# Mutating a nanobody against a Hymenobacter STAS/SEC14 protein

The target is a STAS/SEC14 domain-containing protein from Hymenobacter, possibly a single domain of it. Its binding site combines a helical surface with a neighbouring loop.

Target sequence: MLTSTVATVFTNAVGTIEAHPQGYAIVRYHPGMVEIPALQELLMHLGQLLLQRGWRKVLVDSRELTVFRQEVKDWTRANWIAPVIPRPHELVLATLLPNNVFGRLAMAELQLSAASGNLNLNFDDEAAAHAYLGS

Starting nanobody: DVQLVESGGGLVQAGGSLGLSCAASGTSYKNVYMGWYRQAPGKQREMVATSFADGFEFYADSAKGRFTISRDNAKNTVYLQMNSLKPEDTAVYYCNYVERDGRGRALYYWGQGTQVTVSS

Co-folded model of the target and the binder:
Amino acid sequence: MLTSTVATVFTNAVGTIEAHPQGYAIVRYHPGMVEIPALQELLMHLGQLLLQRGWRKVLVDSRELTVFRQEVKDWTRANWIAPVIPRPHELVLATLLPNNVFGRLAMAELQLSAASGNLNLNFDDEAAAHAYLGS
Amino acid sequence: DVQLVESGGGLVQAGGSLGLSCAASGTSYKNVYMGWYRQAPGKQREMVATSFADGFEFYADSAKGRFTISRDNAKNTVYLQMNSLKPEDTAVYYCNYVERDGRGRALYYWGQGTQVTVSS
């Protein structure tokens, strides 16, 4: 039974996937070292949620992300951005940028690698990101 | 181009078991993953299980604990063992094969599907 509140779908050491009642997913990244197997599992759950619900909108809460190792950035580019992990080809992303300056640089690098057809807007205010995705 | 041959579908009673297989031929590049999707009438196609070439496996919640994906790399074949089948598992099951070409692009191939019917 769905409620009118945000529901947690999956969580692990890297992050949490939530389903918002207005028809979008939320990915909340946790602080700490990102390990590829855990990131892969998180993104598989995100992609599955989007495909099952017919959703394309995602709030990416990366405020607590720390420095990504180069290996993790390369992996994300090759497996999520140029998508191999099953997901919709066209996403609408509202991103809360990392608080850490090196995290912001890593996120910007990944956003520049995004395939055309994705719409990606950055926010520093979570309420604004929710308002954008809910419109 | 990759050709996928699925087999193993059929009719089975609730609580029963069924094994699916899918053999890939005509491959040109390294496999990224092979997997199984299903589609019931009036519903969206959903992922069931995925076996990545590096050994990572993923199961949809509906499949965890009941289904097991496995692969034989020498035969380019993926298997899905389905146990404790329920009427809700009735669907056409599709094999999926993904490879990455020399430019890094994902190339997706689908089988024609095999019917699984679970009677109560």

Numbering runs sequentially along each chain and follows no antibody scheme. Initially, the binder's CDR2 faces the target helix around M44, while CDR1 and CDR3 meet the target loop from P83 to P86. All structures and effects on binding here are a prediction model's presumably reasonable guesses, and none is measured.

## R100Q and Y108N

Q: In CDR3, R100 grazes target A78, N79 and V84, and Y108 hydrogen-bonds to the backbone of target P83. What happens when both become shorter amides?

A: The mutant ranks far lower than the start, and the model cannot place it reliably. Lost reach may be responsible, at either position or both.

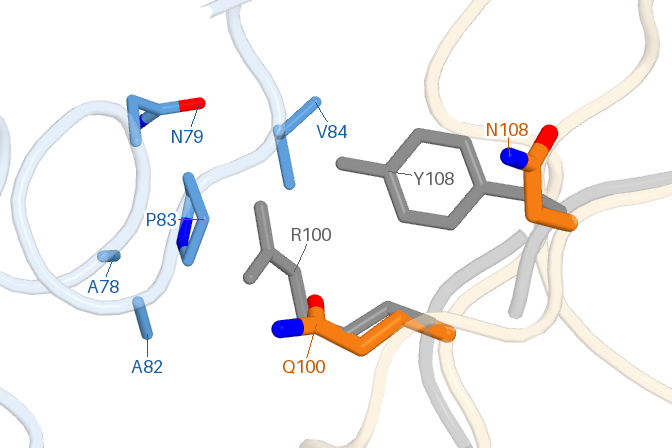
R100Q and Y108N, laid onto the earlier pose near target N79, P83 and V84, with old side chains gray, new ones orange and target residues blue. In every panel, a dashed line is a polar contact in that particular model; only those that persist from model to model count as bonds in the text.

## Y33V and F56L

Q: Y33 in CDR1 rests against target V84 and P86, while F56 in CDR2 covers target Q40, E41 and M44. How do smaller aliphatic residues fare?

A: By the model, this mutant is far less likely to bind, and its pose is uncertain. Losing aromatic surface is a plausible cause, though neither mutation is isolated.

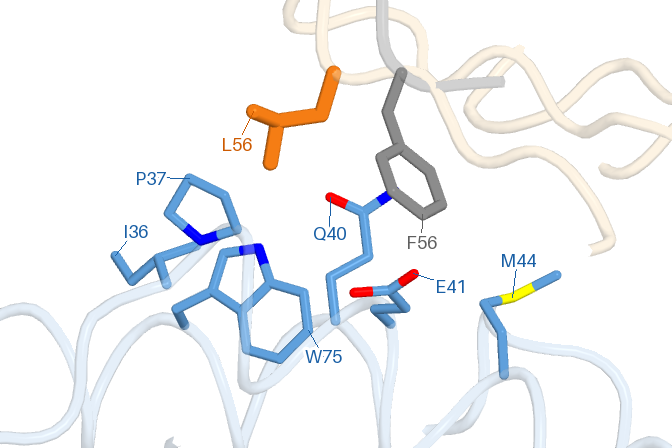
F56L beside target Q40, E41 and M44.

## Y33D

Q: What if only Y33 changes, trading its ring against target V84 and P86 for aspartate?

A: The mutation is predicted to impair binding severely, and no dependable pose emerges. A short, negative side chain probably suits neither the loop's nonpolar side chains nor its backbone carbonyls.

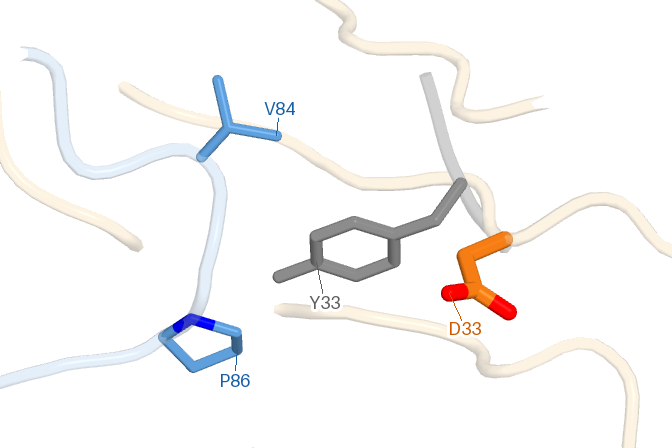
Y33D with target V84 and P86.

## D54N

Q: D54 in CDR2 makes no lasting target contact. Does swapping its acid for an amide matter?

A: The mutant ranks higher and becomes the best design so far. N54 hydrogen-bonds to target Q40, plausibly helped by the amide's ability to donate as well as accept. Elsewhere, binder R100 gains a hydrogen bond to target N79, and binder M47 loses its packing against target M44.

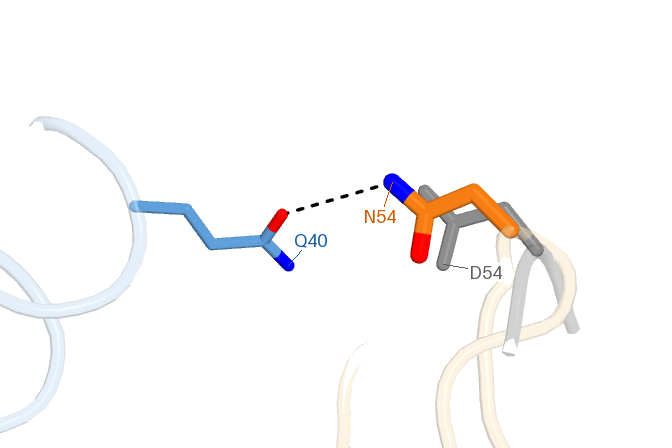
D54N next to target Q40.

## A106S

Q: A106 in CDR3 lies against target V84. What does adding a hydroxyl do?

A: It is predicted to destabilize the complex greatly, leaving no trustworthy pose. The hydroxyl may give up water without finding a partner on the nonpolar valine.

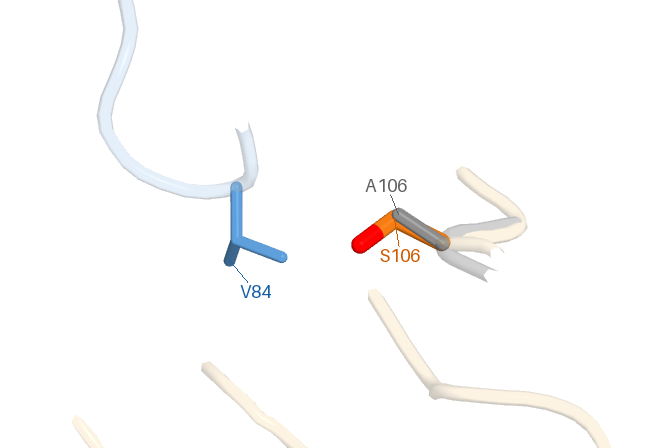
A106S, overlaid on the earlier pose beside target V84.

## R105K

Q: R105 in CDR3 has no consistent partner on the target. How does lysine compare?

A: The mutant ranks about the same, so R105 stays. Lysine keeps the charge and likewise finds no partner, which probably explains the tie.

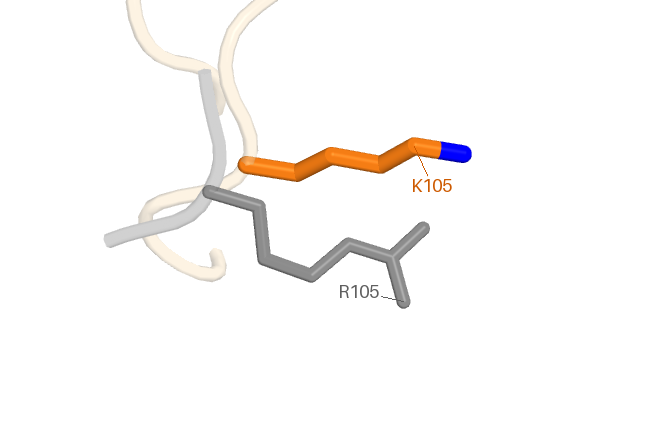
R105K, with no target residue close enough to draw.

## F52L and V98N

Q: F52 in CDR2 nestles against target M44 and I85, and V98 in CDR3 brushes target V84. What follows from leucine and asparagine, respectively?

A: The pair is far inferior by the score, with no clear docking position. Reduced nonpolar bulk at 52, added polarity at 98, or both could be the cause.

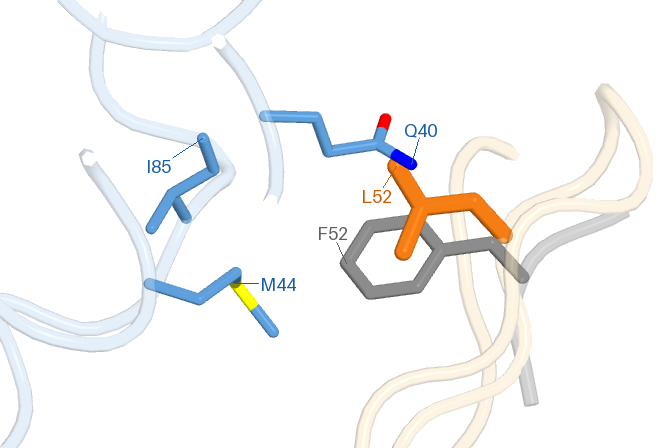
F52L among target Q40, M44 and I85.

## N31I

Q: N31 in CDR1 forms no persistent target contact. What comes of making it hydrophobic?

A: Predicted binding is essentially unchanged, and the mutant is set aside. I31 also lacks a lasting contact, so its nonpolar surface seems to go unused.

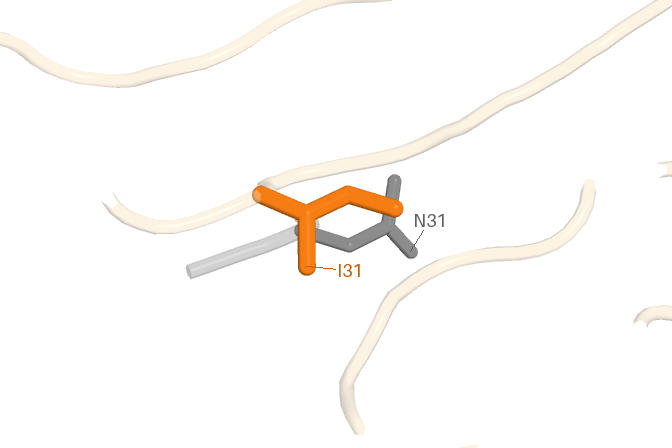
N31I, with no target residue within drawing range.

## N31I and A106P

Q: Suppose N31I, at a position without steady contacts, comes with proline in place of A106, which touches target V84. How does the pair rank?

A: It ranks higher, and both mutations join D54N in the best design so far. P106 keeps the contact with target V84, while I31 still has no partner. Since N31I alone changes little, proline is the likelier contributor, perhaps by stiffening CDR3 while remaining nonpolar.

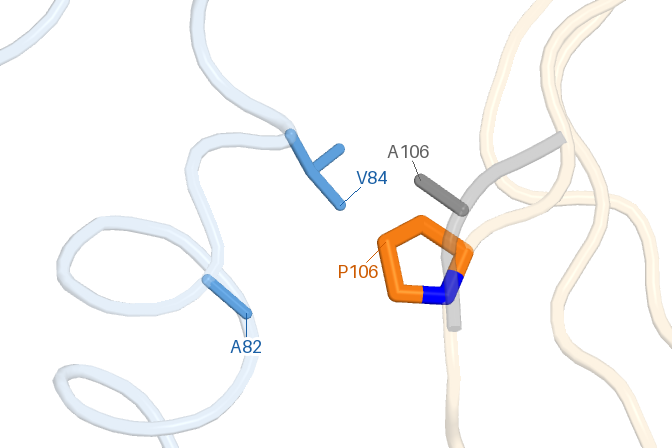
A106P near target A82 and V84.

## N54F and P106R

Q: Binder N54 hydrogen-bonds to target Q40, and binder P106 sits against target V84. What is the effect of bulkier phenylalanine and arginine?

A: Binding becomes far less likely, by the model, which settles on no pose. Phenylalanine cannot make the amide's hydrogen bond, and arginine brings charge to a nonpolar contact. Either could be costly.

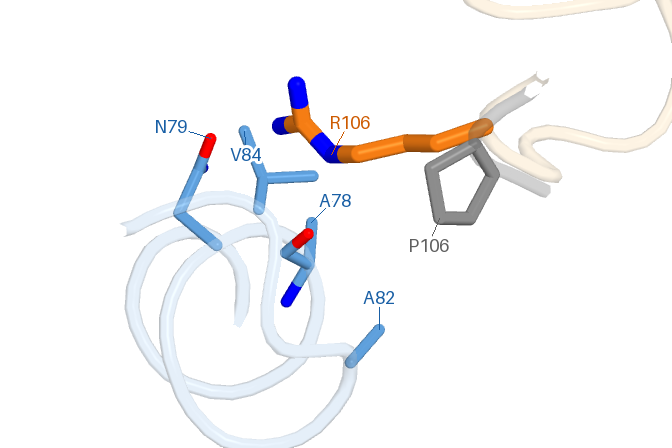
P106R, placed on the earlier pose near target A78, N79, A82 and V84.

## F58D

Q: F58 in CDR2 lies across target M44, H45 and Q48. How does aspartate do there?

A: The mutant ranks far lower and cannot be positioned with confidence. A small, charged group presumably cannot cover the helix as the ring does.

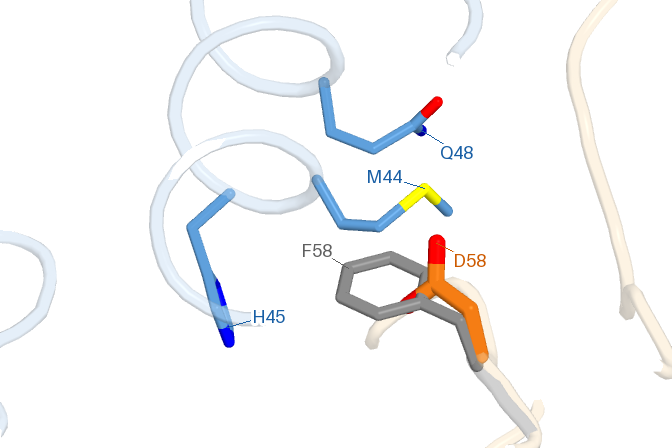
F58D, superimposed on the earlier pose with target M44, H45 and Q48.

## F58M

Q: What about nonpolar methionine in place of that same ring on target M44, H45 and Q48?

A: This too is predicted to impair binding sharply, with the pose unresolved. Hydrophobicity alone appears insufficient, and the two substitutions suggest that the flat, rigid ring matters.

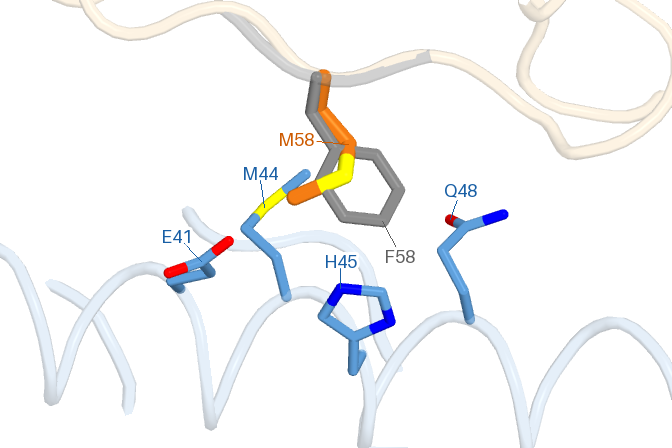
F58M, set on the earlier pose beside target E41, M44, H45 and Q48.

## Y108I

Q: Binder Y108 hydrogen-bonds to the backbone of target P83. What changes with isoleucine?

A: The mutant is far inferior by the score. I108 only skims target P83, and binder F56 loses its packing against target M44. The likely reason is that isoleucine lacks both tyrosine's reach and its hydroxyl.

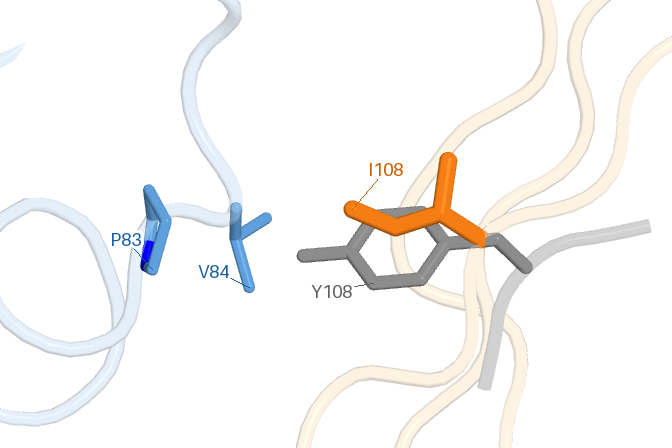
Y108I near target P83 and V84.

## N54L and F56Y

Q: In CDR2, N54 bonds to target Q40, and F56 contacts target Q40, E41 and M44. What if the first loses its amide and the second gains a hydroxyl?

A: The pair is predicted to destabilize the complex strongly, and no reliable arrangement appears. Leucine's side chain cannot hydrogen-bond, and the hydroxyl may fit poorly, but their effects cannot be separated.

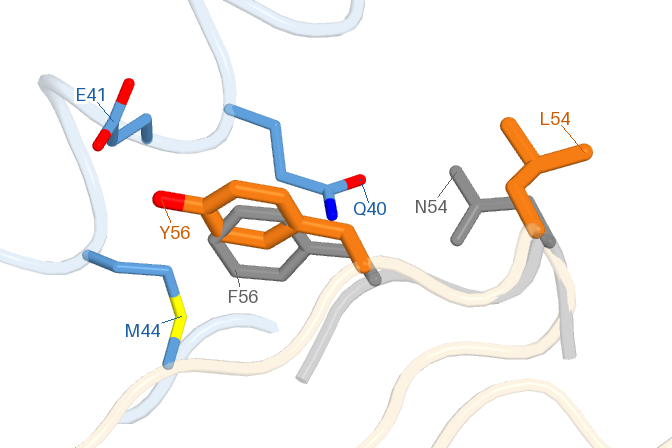
F56Y and N54L with target Q40, E41 and M44.

## V32A and D101G

Q: V32 in CDR1 presses on target V84, while D101 in CDR3 has no regular target contact. What does trimming both do?

A: It is predicted to improve binding, and both mutations carry forward. A32 now touches target V84 only lightly, binder P106 gains packing against target P83, and binder R100 loses packing against target A78. The loops may settle differently, but the contacts do not clearly explain the gain.

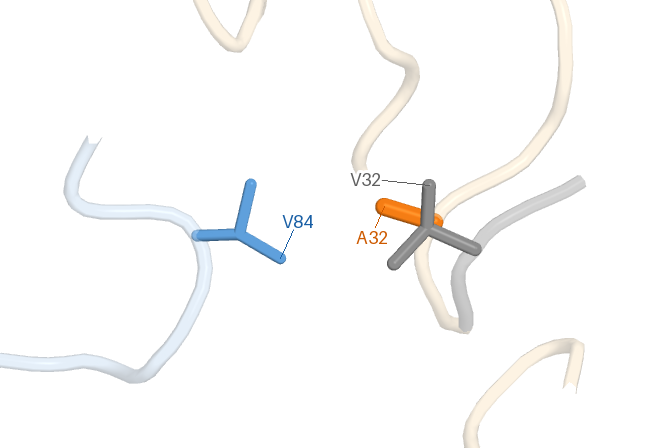
V32A beside target V84.

## N54I and R100G

Q: Binder N54 hydrogen-bonds to target Q40, and binder R100 now bonds to target N79 and the backbone of target A78. How do isoleucine and glycine compare?

A: They rank far lower, without a credible pose. Neither can supply those side-chain hydrogen bonds, which probably matters, though each mutation's share is unknown.

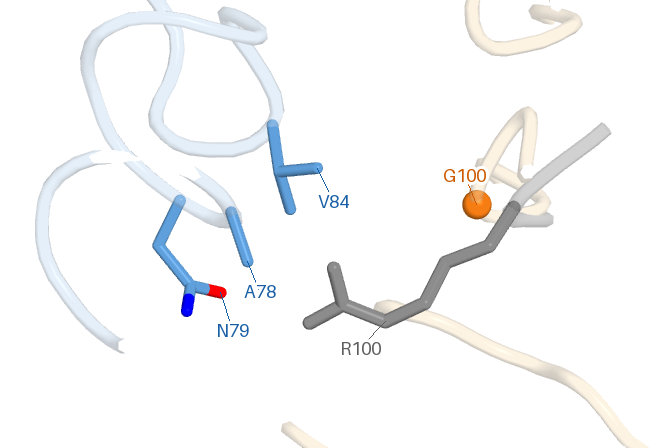
R100G, laid over the earlier pose near target A78, N79 and V84.

## Y33R

Q: Binder Y33 still leans on target V84 and P86. What happens with a long, positive arginine?

A: The mutant is superior by the score and is kept. R33 hydrogen-bonds to the backbone of target V84 while retaining contact with target P86. Binder A32 and F52 gain packing against target V84, as does binder P106 against target A82. Arginine plausibly combines length for packing with a donor for the backbone carbonyl, features that the valine and aspartate side chains lack.

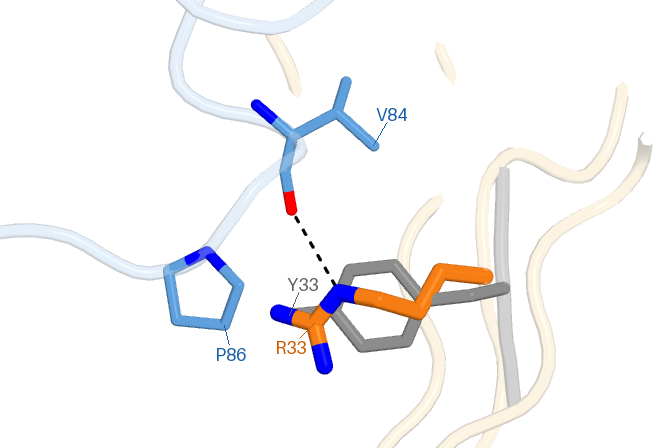
Y33R with target V84 and P86.

## The design with N31I, V32A, Y33R, D54N, D101G and A106P

The best design overall carries these six mutations. It ranks far higher than the start, and its interface is predicted with confidence.

Final sequence: DVQLVESGGGLVQAGGSLGLSCAASGTSYKIARMGWYRQAPGKQREMVATSFANGFEFYADSAKGRFTISRDNAKNTVYLQMNSLKPEDTAVYYCNYVERGGRGRPLYYWGQGTQVTVSS

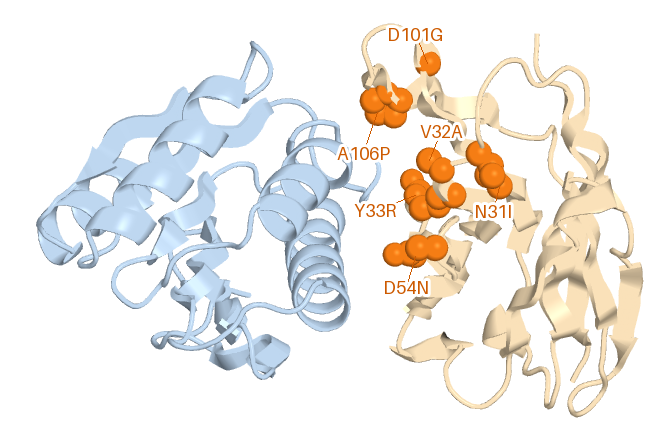
The whole final complex, with the target pale blue, the binder pale orange and side chains that differ from the start as orange spheres.

## What this target wants from a binder

Along the target helix from Q40 to Q48, the predictions favor broad nonpolar cover from binder F52, F56 and F58, alongside framework M47. The case for a ring is clearest at 58, since 52 and 56 change only in pairs. At binder position 54, they favor an amide that bonds to target Q40 over an acid.

Around the target loop from A82 to P86, they favor packing combined with hydrogen bonds to the backbone. Binder R33 and Y108 provide long side chains with donors, while compact, nonpolar A32 and P106 meet target V84. Nearby, binder R100 reaches target A78 and N79, although its contribution is never isolated.

The predictions argue against aspartate at binder position 33, aspartate or methionine at 58, serine at 106 and isoleucine at 108. More tentatively, the paired mutations warn against hydrophobic residues at 54, arginine at 106 and shorter side chains at 100. Binder positions 31 and 105 make no steady contacts and tolerate the substitutions tried.